# Antibody substitutions against Vibrio ribosome-associated inhibitor A

The target is ribosome-associated inhibitor A from Vibrio, possibly a single domain of it: MKLNITGKNIDVTSAIRNHIESKFKKLEKWQVDLISCQATFSEEPNKQKKFEASIRVPKGQLTASAVHEDLYVAINEVEQKLGRQLNKYSHKHEAKRGVTPIPLEEE

The starting design is an antibody Fv: VH: QVQLQESGPGLVQPSQSLSITCTVSGFSLTSYLVHWVRQSPGKGLEWLGVIAYNGATEYNAAFISRLSISKDNSKSQVFFKMNSLQTNDTAIYFCVRDLDFSFGLAYWGQGTLVTVSA VL: DVLMTQTPLSLPVSLGDQASISCRSSQTLNGGLSFNFFEWYLQKPGQSPKLLIYKASDRFSGVPDRFSGSGSGTDFTLKISRVEAADLGVYYCFQSVYDPPTFGGGTKLEIK

Predicted structure:
């Protein structure tokens, strides 16, 4: 899954980017056509970090957010919330037997 | 330089199918989304659909029964096919590269005029 | 479908004037996130549309700082602080929060 990742007053390091991409790759297991994904970090009061994400699917947009002092915890919470939404979405659509989504390929 | 160029038939008779090829350069189809948009005097700008970097598609529900978008990554080509054209399908058809996996329509082709007349 | 209503339909100006163009959506576009899936485009005569503003307020590469976008929810505004001849044409708003993504009907910026 390819992602647009932006930081508002937080530096998006390669380590942070790799962690998000690794966690969100697990969302492909639901075999739902993932059109695009956007994610944003922001600083909140009291040393809190906010992580927000949006995934566009055919005829839908799935969103989640989380706030935590540890940015990696916020990322994990958002991935879990999106996973539950994708699970519900996949039950509205019959998955074709034997069809496996093609993994994201590099250029 | 990011470039997109549409190649279409120009004139189509009612009830026939429309095929347009979008040839891209300056970016890889495995890295960006390509949208299709048309512009007509009666309805203005209409978003028709998108093909993602991974081949997944989304269509405007008004067109889903007669629209198909596909691509060949190795040829840097996106294919637009629409069946059962009528005179109100007369429009300029554009292929458009997305802005970094958002639905921001950043880079447009020059467009190809398709006229549907009896 | 989300209706995007632009006002005015035509905006006559003199060069150097400030211009303000409005877009109202039939549904709130916030989506529960801090970022907006809302854009402004300019189409000059004989040309394809060009992206000006994305995420409601961010200028696309190469767009002069005399263009500014603002708004949230249902009401969005594009302002041009000093209109130049190169700014003339038709402006369109666009939302991609709800399916299908939809454009406004356009606002023509023209000389008095």
């Amino acid at each position: 899954m390819k992602l647009n990742i932006t930081g508002k007053n937080i530096d998006v390091t390669s380590a942070i980017r790799n962690h998000i991409e690794s966690k969100f790759k697990k969302l492909e297991k639901w075999q739902v056509d993932l059109i695009s994904c956007q994610a944003t970090f922001s600083e909140e009061p009291n040393k809190q970090k906010k992580f927000e994400a949006s995934i566009r699917v055919p005829k839908g947009q799935l969103t989640a957010s989380a706030v935590h002092e540890d940015l990696y915890v916020a990322i994990n919470e958002v991935e879990q919330k999106l996973g539950r939404q994708l699970n519900k979405y996949s039950h509205k659509h019959e998955a074709k037997r034997g069809v496996t989504p093609i993994p994201l390929e590099e250029e | 330089q990011v470039q997109l160029q549409e190649s279409g038939p120009g004139l189509v008779q009612p009830s026939q199918s429309l095929s347009i090829t979008c040839t891209v350069s300056g970016f890889s189809l495995t890295s960006y989304l390509v949208h299709w948009v048309r512009q007509s005097p009666g309805k203005g700008l209409e978003w028709l659909g998108v093909i993602a970097y991974n081949g997944a598609t989304e269509y405007n529900a008004a067109f889903i029964s007669r629209l198909s978008i596909s691509k060949d990554n190795s040829k840097s080509q996106v294919f637009f096919k629409m069946n059962s054209l009528q005179t109100n399908d007369t429009a300029i058809y554009f292929c458009v590269r997305d802005l970094d996996f958002s639905f921001g329509l950043a880079y447009w082709g020059q467009g190809t005029l398709v006229t549907v007349s009896a | 479908d989300v209706l995007m209503t632009q006002t005015p339909l035509s905006l006559p100006v003199s060069l150097g004037d400030q211009a303000s163009i409005s877009c109202r959506s039939s549904q709130t576009l916030n989506g529960g996130l801090s970022f907006n899936f809302f854009e402004w485009y300019l189409q000059k005569p004989g040309q394809s549309p060009k992206l000006l503003i994305y995420k409601a307020s961010d200028r696309f590469s190469g767009v002069p700082d005399r263009f500014s976008g603002s708004g949230s929810g249902t009401d969005f505004t594009l302002k041009i602080s000093r209109v130049e001849a190169a700014d003339l044409g038709v402006y369109y708003c666009f939302q991609s929060v709800y399916d299908p993504p939809t454009f406004g009907g356009g606002t023509k910026l023209e000389i008095k």

H: and L: mark the antibody's heavy and light chains, each numbered sequentially, and residues without a prefix belong to the target. All structures and binding effects here are computed, not measured.

The Fv sits across the target's β-strands and neighbouring loops. The heavy chain covers K2, N4 and the stretch from D33 to S36, while the light chain lies over E52, S54 and K59 to T63. The two meet at R56, which rests against H:F103 and forms salt bridges with H:E58 and L:D99. This design is the first running best.

## Mutant 1: L:S96E+L:V97N

In CDR-L3, L:S96 hydrogen-bonds to R56 through its backbone, and L:V97 grazes R56 and Q61. The mutant is predicted to bind far worse than the start. It has no reliable placement on the target, so new contacts cannot be read. Glutamate might crowd the backbone's approach to R56, or asparagine might be too polar for its spot.

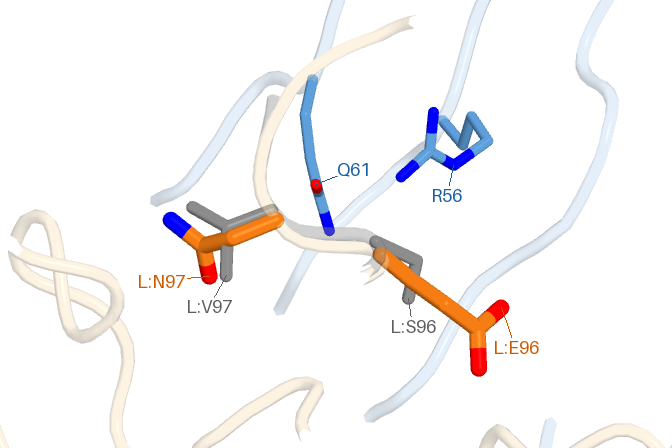
L:S96E+L:V97N overlaid on the starting pose near R56 and Q61, with old side chains gray, new ones orange and target residues blue. Dashes in these pictures mark polar contacts in a single prediction; the discussion ignores those that don't recur across predictions.

## Mutant 2: H:F101I+L:L33I+L:F37G+L:S96G

H:F101 lies against K2 and bonds to S36 through its backbone. L:L33 touches T63, L:F37 covers S54 and Q61, and L:S96 holds R56. The combination underperforms badly in silico and finds no dependable pose. Removing the L:F37 ring could leave a gap over the strands, though no single substitution can be blamed.

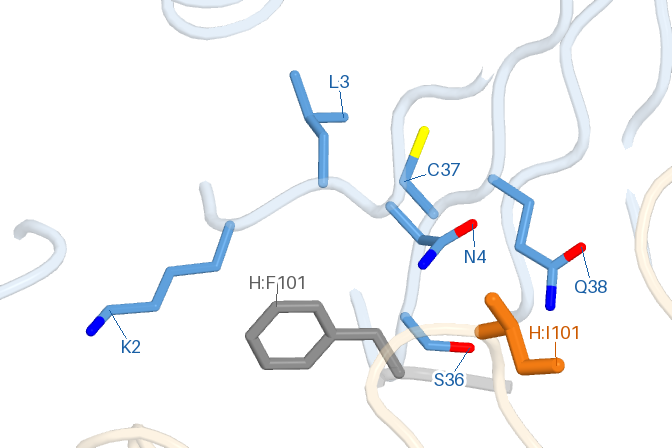
H:F101I overlaid on the starting pose, with K2, L3, N4, S36, C37 and Q38.

## Mutant 3: H:D100Q+H:F101M+L:G32D+L:S96Y

In CDR-H3, H:D100 rests against N4 and H:F101 meets K2 and S36. L:G32 only brushes E52, while L:S96 bonds to R56. This mutant is predicted to bind much worse, and its position is uncertain. A bulky tyrosine where the backbone comes close to R56 is one suspect among the four changes.

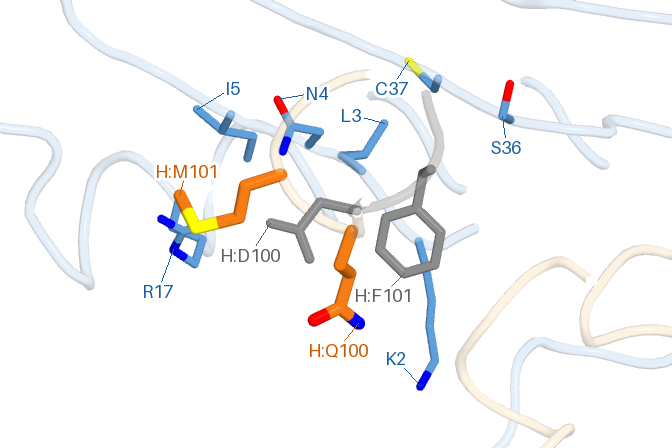
H:D100Q and H:F101M overlaid on the starting pose, near K2, L3, N4, S36 and C37.

## Mutant 4: H:A56M

The methyl group of H:A56, in CDR-H2, sits against D33. With methionine there, the design underperforms the start by a wide margin in silico. No trustworthy pose remains to explain why, but a long, nonpolar side chain probably fits poorly beside this acidic loop residue.

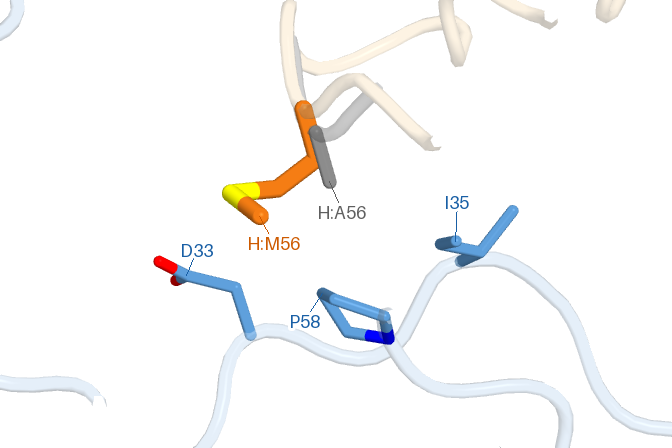
H:A56M with target residues D33, I35 and P58.

## Mutant 5: L:V97F

L:V97 makes only glancing contact with R56 and Q61. The phenylalanine mutant is predicted to bind far better and becomes the running best. Its ring lies against Q61 and T63, while L:F37 gives up Q61 and L:L33 gains E52. The larger hydrophobic side chain likely covers strand surface that valine could not reach.

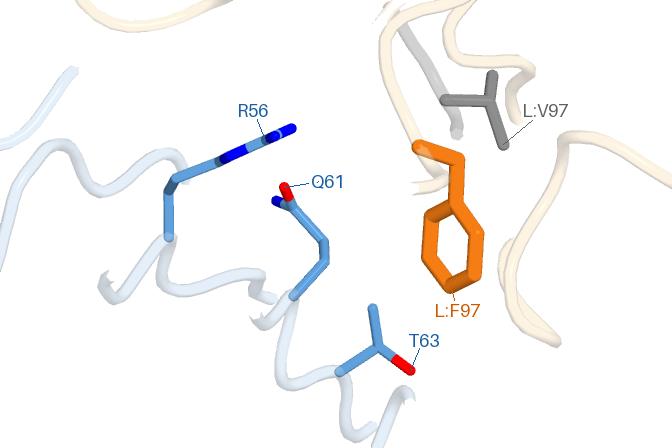
L:V97F with R56, Q61 and T63.

## Mutant 6: H:E58W+L:G31N

H:E58 forms a salt bridge with R56 and lies along I35 and P58. The backbone of L:G31, in CDR-L1, hydrogen-bonds to T63. In silico, the pair underperforms the running best severely, with no credible pose. Tryptophan cannot keep the salt bridge, and asparagine may disturb a turn that suits glycine. Either could account for the loss.

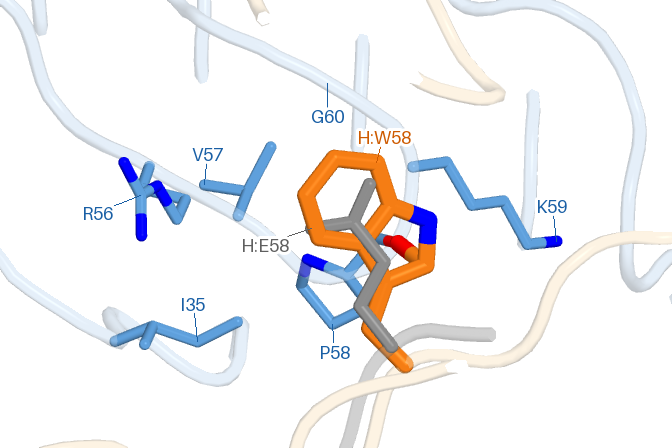
H:E58W with I35 and the segment from R56 to G60.

## Mutant 7: L:S34L

L:S34 hydrogen-bonds to E52 through both its backbone and its hydroxyl. The leucine version is predicted to bind much worse and cannot be placed reliably. The likely reason is that it removes a hydrogen-bond donor and puts a larger, greasy group beside a carboxylate.

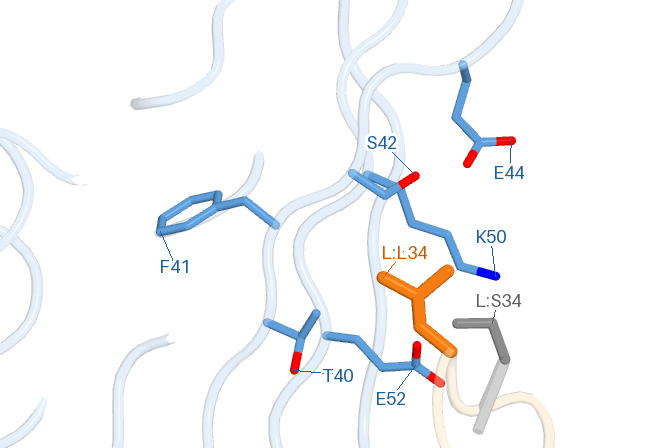
L:S34L with E52, K50 and nearby T40, F41, S42 and E44.

## Mutant 8: H:Y53R+L:L33Y

H:Y53 lies along K2 and hydrogen-bonds to its backbone, and L:L33 fits against E52 and T63. Here the design underperforms heavily in silico, leaving its binding mode unresolved. Arginine would bring positive charge up to a lysine, and tyrosine may be too big for the leucine's place, but the two effects cannot be separated.

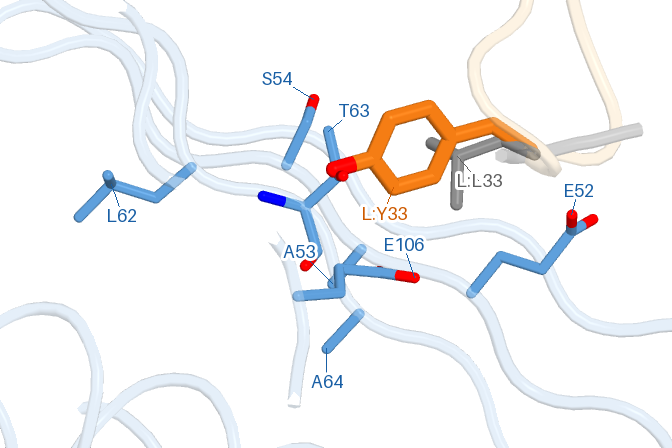
L:L33Y overlaid on the earlier design's pose, near E52, S54 and T63.

## Mutant 9: H:F101Q+H:G104A

In the running best, H:F101 touches K2 and L3, whereas H:G104 has no lasting contact with the target. The mutant outperforms that design in silico, and both substitutions are carried forward.

H:Q101 keeps K2 and L3 and extends to N4, while H:A104 stays off the target. H:D100 loses a hydrogen bond to N4, H:E58 gains one to the K59 backbone, and L:F37 returns to Q61. Glutamine may suit this polar patch, or alanine may steady CDR-H3.

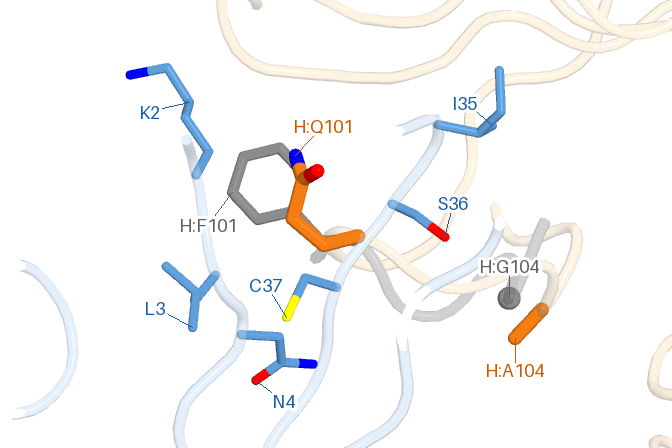
H:F101Q+H:G104A with K2, L3, N4, I35, S36 and C37.

## Mutant 10: H:T57K+H:S102T+L:D58N+L:D99S

H:T57 skims I35 and P58, and H:S102 skims S36 and Q38. L:D58, in CDR-L2, makes no steady contact, and L:D99 now simply rests against K59. The set is predicted to bind better and becomes the running best.

H:T102 settles against Q38, and L:S99 hydrogen-bonds to the P58 backbone while keeping K59. H:K57 and L:N58 remain peripheral. Elsewhere, L:K55 bonds to Q38, the L:S96 backbone bonds to Q61, and H:A56 reaches I35. H:L33 leaves I35, and H:E58 loses its K59 bond. A closer fit around Q38 and P58 plausibly helps, though the credit belongs to the group.

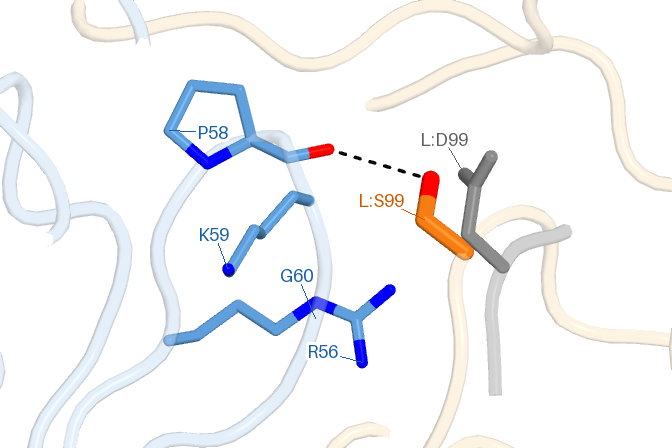
L:D99S with R56, P58, K59 and G60.

## Mutant 11: L:S96G+L:F97L

The L:S96 backbone bonds to R56 and Q61. L:F97 pairs backbone to backbone with Q61 and lays its ring over Q61 and T63. This mutant is predicted to bind about as well as the running best and is not kept.

Glycine preserves the bonds at L:96, suggesting that the serine hydroxyl is dispensable. Leucine loses T63 but retains Q61 and adds a backbone bond to R56, so a sizeable aliphatic side chain appears able to replace the ring here.

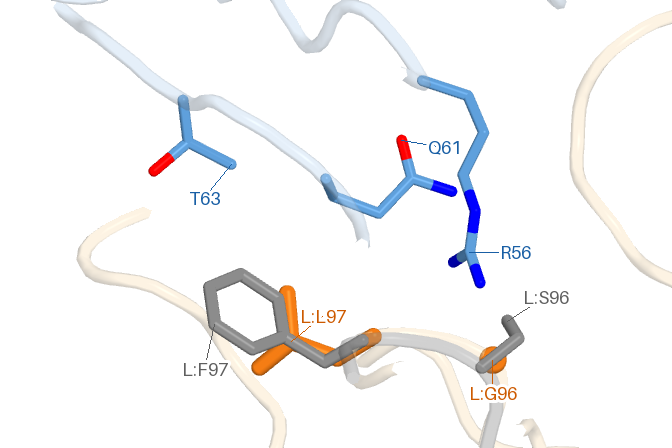
L:S96G+L:F97L with R56, Q61 and T63.

## Mutant 12: L:G32D

L:G32 has no persistent target contact at this stage. Aspartate makes no appreciable difference in silico, so the running best stands. The new residue hydrogen-bonds to T63, but H:L33 loses contact with S36 and L:F35 with Q38. The gain and losses may simply cancel.

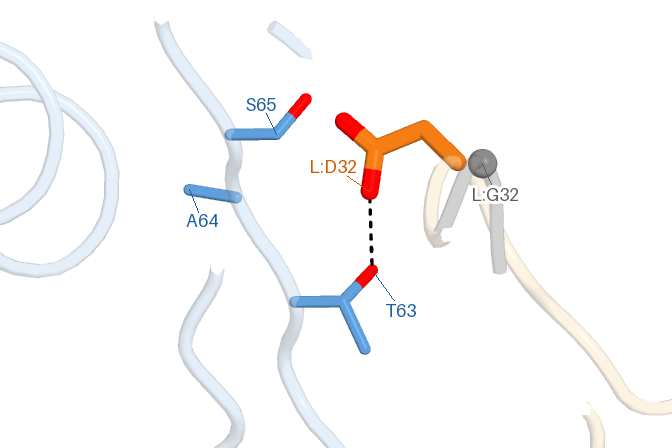
L:G32D with T63, A64 and S65.

## Mutant 13: H:S31G+H:Y53F+H:E58K+L:S99I

H:S31 just reaches K2, while H:Y53 lies against it and bonds to its backbone. H:E58 contacts I35 and P58 and pairs with R56, and L:S99 engages P58 and K59. The mutant is predicted to bind far worse.

The pose shifts, and contacts elsewhere with I35, S36 and Q38 are lost. H:G31 still grazes K2, H:F53 touches it without the hydrogen bond, and L:I99 leaves the target. H:K58 keeps P58 and bonds to the V57 backbone, but the salt bridge is gone. Reversing the charge beside R56 is a likely contributor, alongside the missing hydroxyls.

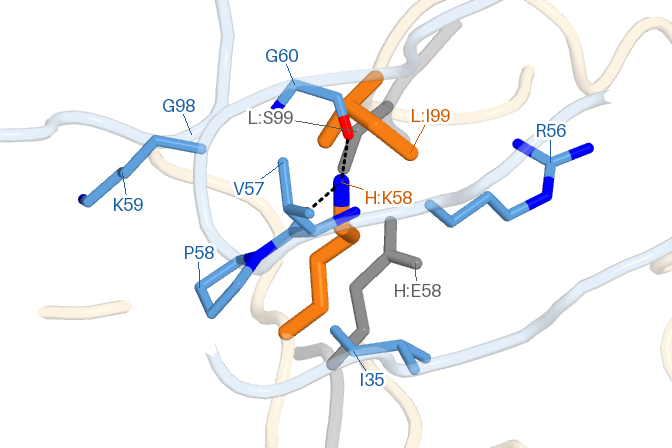
H:E58K and L:S99I with I35 and the segment from R56 to G60.

## Mutant 14: H:A56N+L:P101G

H:A56 touches D33 and I35, and L:P101 lies at the fringe of R56. In silico the pair performs on a par with the running best and is not adopted. H:N56 keeps D33 and trades I35 for a hydrogen bond to the L34 backbone, while L:G101 makes no steady contact. Asparagine is shorter and more polar than methionine, which may be why this site accepts it.

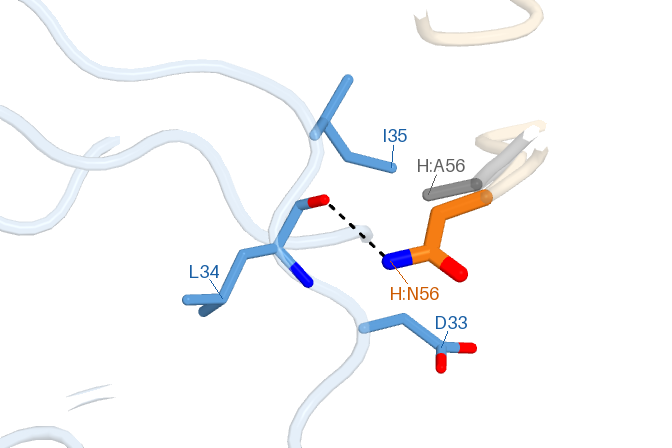
H:A56N with D33, L34 and I35.

## Mutant 15: H:D100N

H:D100 hydrogen-bonds to N4 through its backbone. Predicted binding is essentially unchanged with asparagine, and the running best stays. H:N100 keeps the bond and also rests against N4, while H:T30 and H:S31 gain hydrogen bonds to K2. The negative charge seems unnecessary, and the added contacts bring no evident benefit.

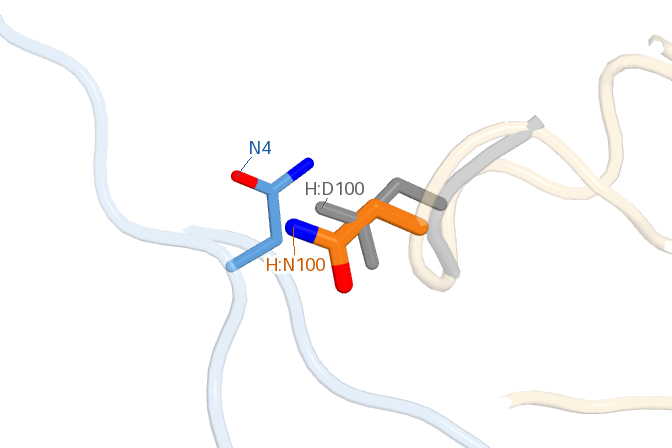
H:D100N with N4.

## Mutant 16: H:N54S+H:T102S+L:F97V+L:S99D

H:N54 hydrogen-bonds to the L34 backbone, and H:T102 sits against Q38. L:F97 covers Q61 and T63, and L:S99 engages P58 and K59. The last three substitutions restore starting residues. The mutant underperforms the running best greatly in silico.

H:S54, H:S102 and L:V97 make only faint contact, and H:L33, H:A56 and L:L33 lose S36, I35 and E52 respectively. L:D99 recovers its R56 salt bridge and G60 backbone bond, and the H:D100 backbone bonds to Q38, but these do not compensate. Given mutant 5, the return to valine probably explains part of the loss.

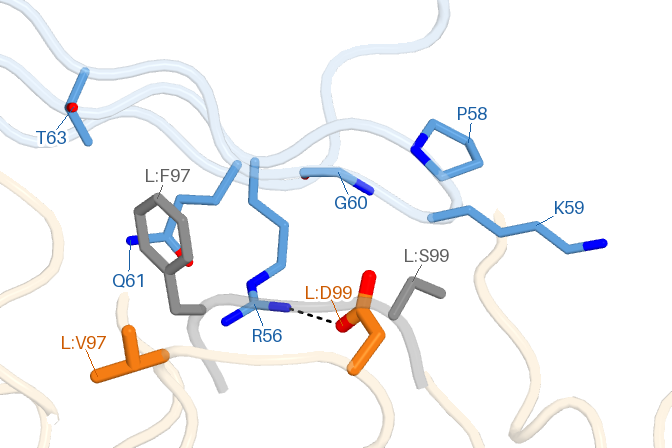
L:F97V and L:S99D with R56, P58, K59, G60, Q61 and T63.

## The final design

Mutant 10 is the best overall and is predicted to bind far better than the start, with a well-defined modelled interface. It carries H:T57K+H:F101Q+H:S102T+H:G104A+L:D58N+L:V97F+L:D99S.

Its sequence is: VH: QVQLQESGPGLVQPSQSLSITCTVSGFSLTSYLVHWVRQSPGKGLEWLGVIAYNGAKEYNAAFISRLSISKDNSKSQVFFKMNSLQTNDTAIYFCVRDLDQTFALAYWGQGTLVTVSA VL: DVLMTQTPLSLPVSLGDQASISCRSSQTLNGGLSFNFFEWYLQKPGQSPKLLIYKASNRFSGVPDRFSGSGSGTDFTLKISRVEAADLGVYYCFQSFYSPPTFGGGTKLEIK

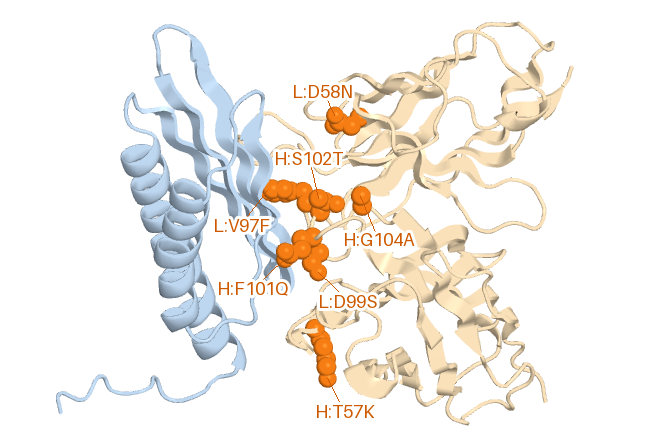
The final complex, with the target pale blue, the binder pale orange and side chains that differ from the start as orange spheres.

## What this target wants from a binder

The predictions favor a substantial hydrophobic side chain at L:97, over Q61 and T63. Phenylalanine gives the only gain traced to a single substitution, and leucine serves about as well alongside L:S96G. They also favor a small hydrogen-bond donor at L:34 facing E52, and serine or glycine at L:96, whose backbone engages R56 and Q61.

On less direct evidence, they favor keeping acidic H:E58 beside R56, and H:Y53 and H:N54 for their bonds to the backbones of K2 and L34. The modest polar residues H:Q101, H:T102 and L:S99 suit the final interface near S36, Q38 and P58, although each arrived with other changes. Hydrophobic cover comes from L:L33 over E52 and T63, L:F37 over S54, Q61 and T63, and H:F103, never varied, over I35 and R56.

The clearest things to avoid are methionine at H:56, leucine at L:34 and valine at L:97. Large residues at L:96, and tryptophan or lysine at H:58, appear only in combinations predicted to bind far worse. Extra hydrogen bonds, as with L:G32D and H:D100N, do not by themselves improve predicted binding.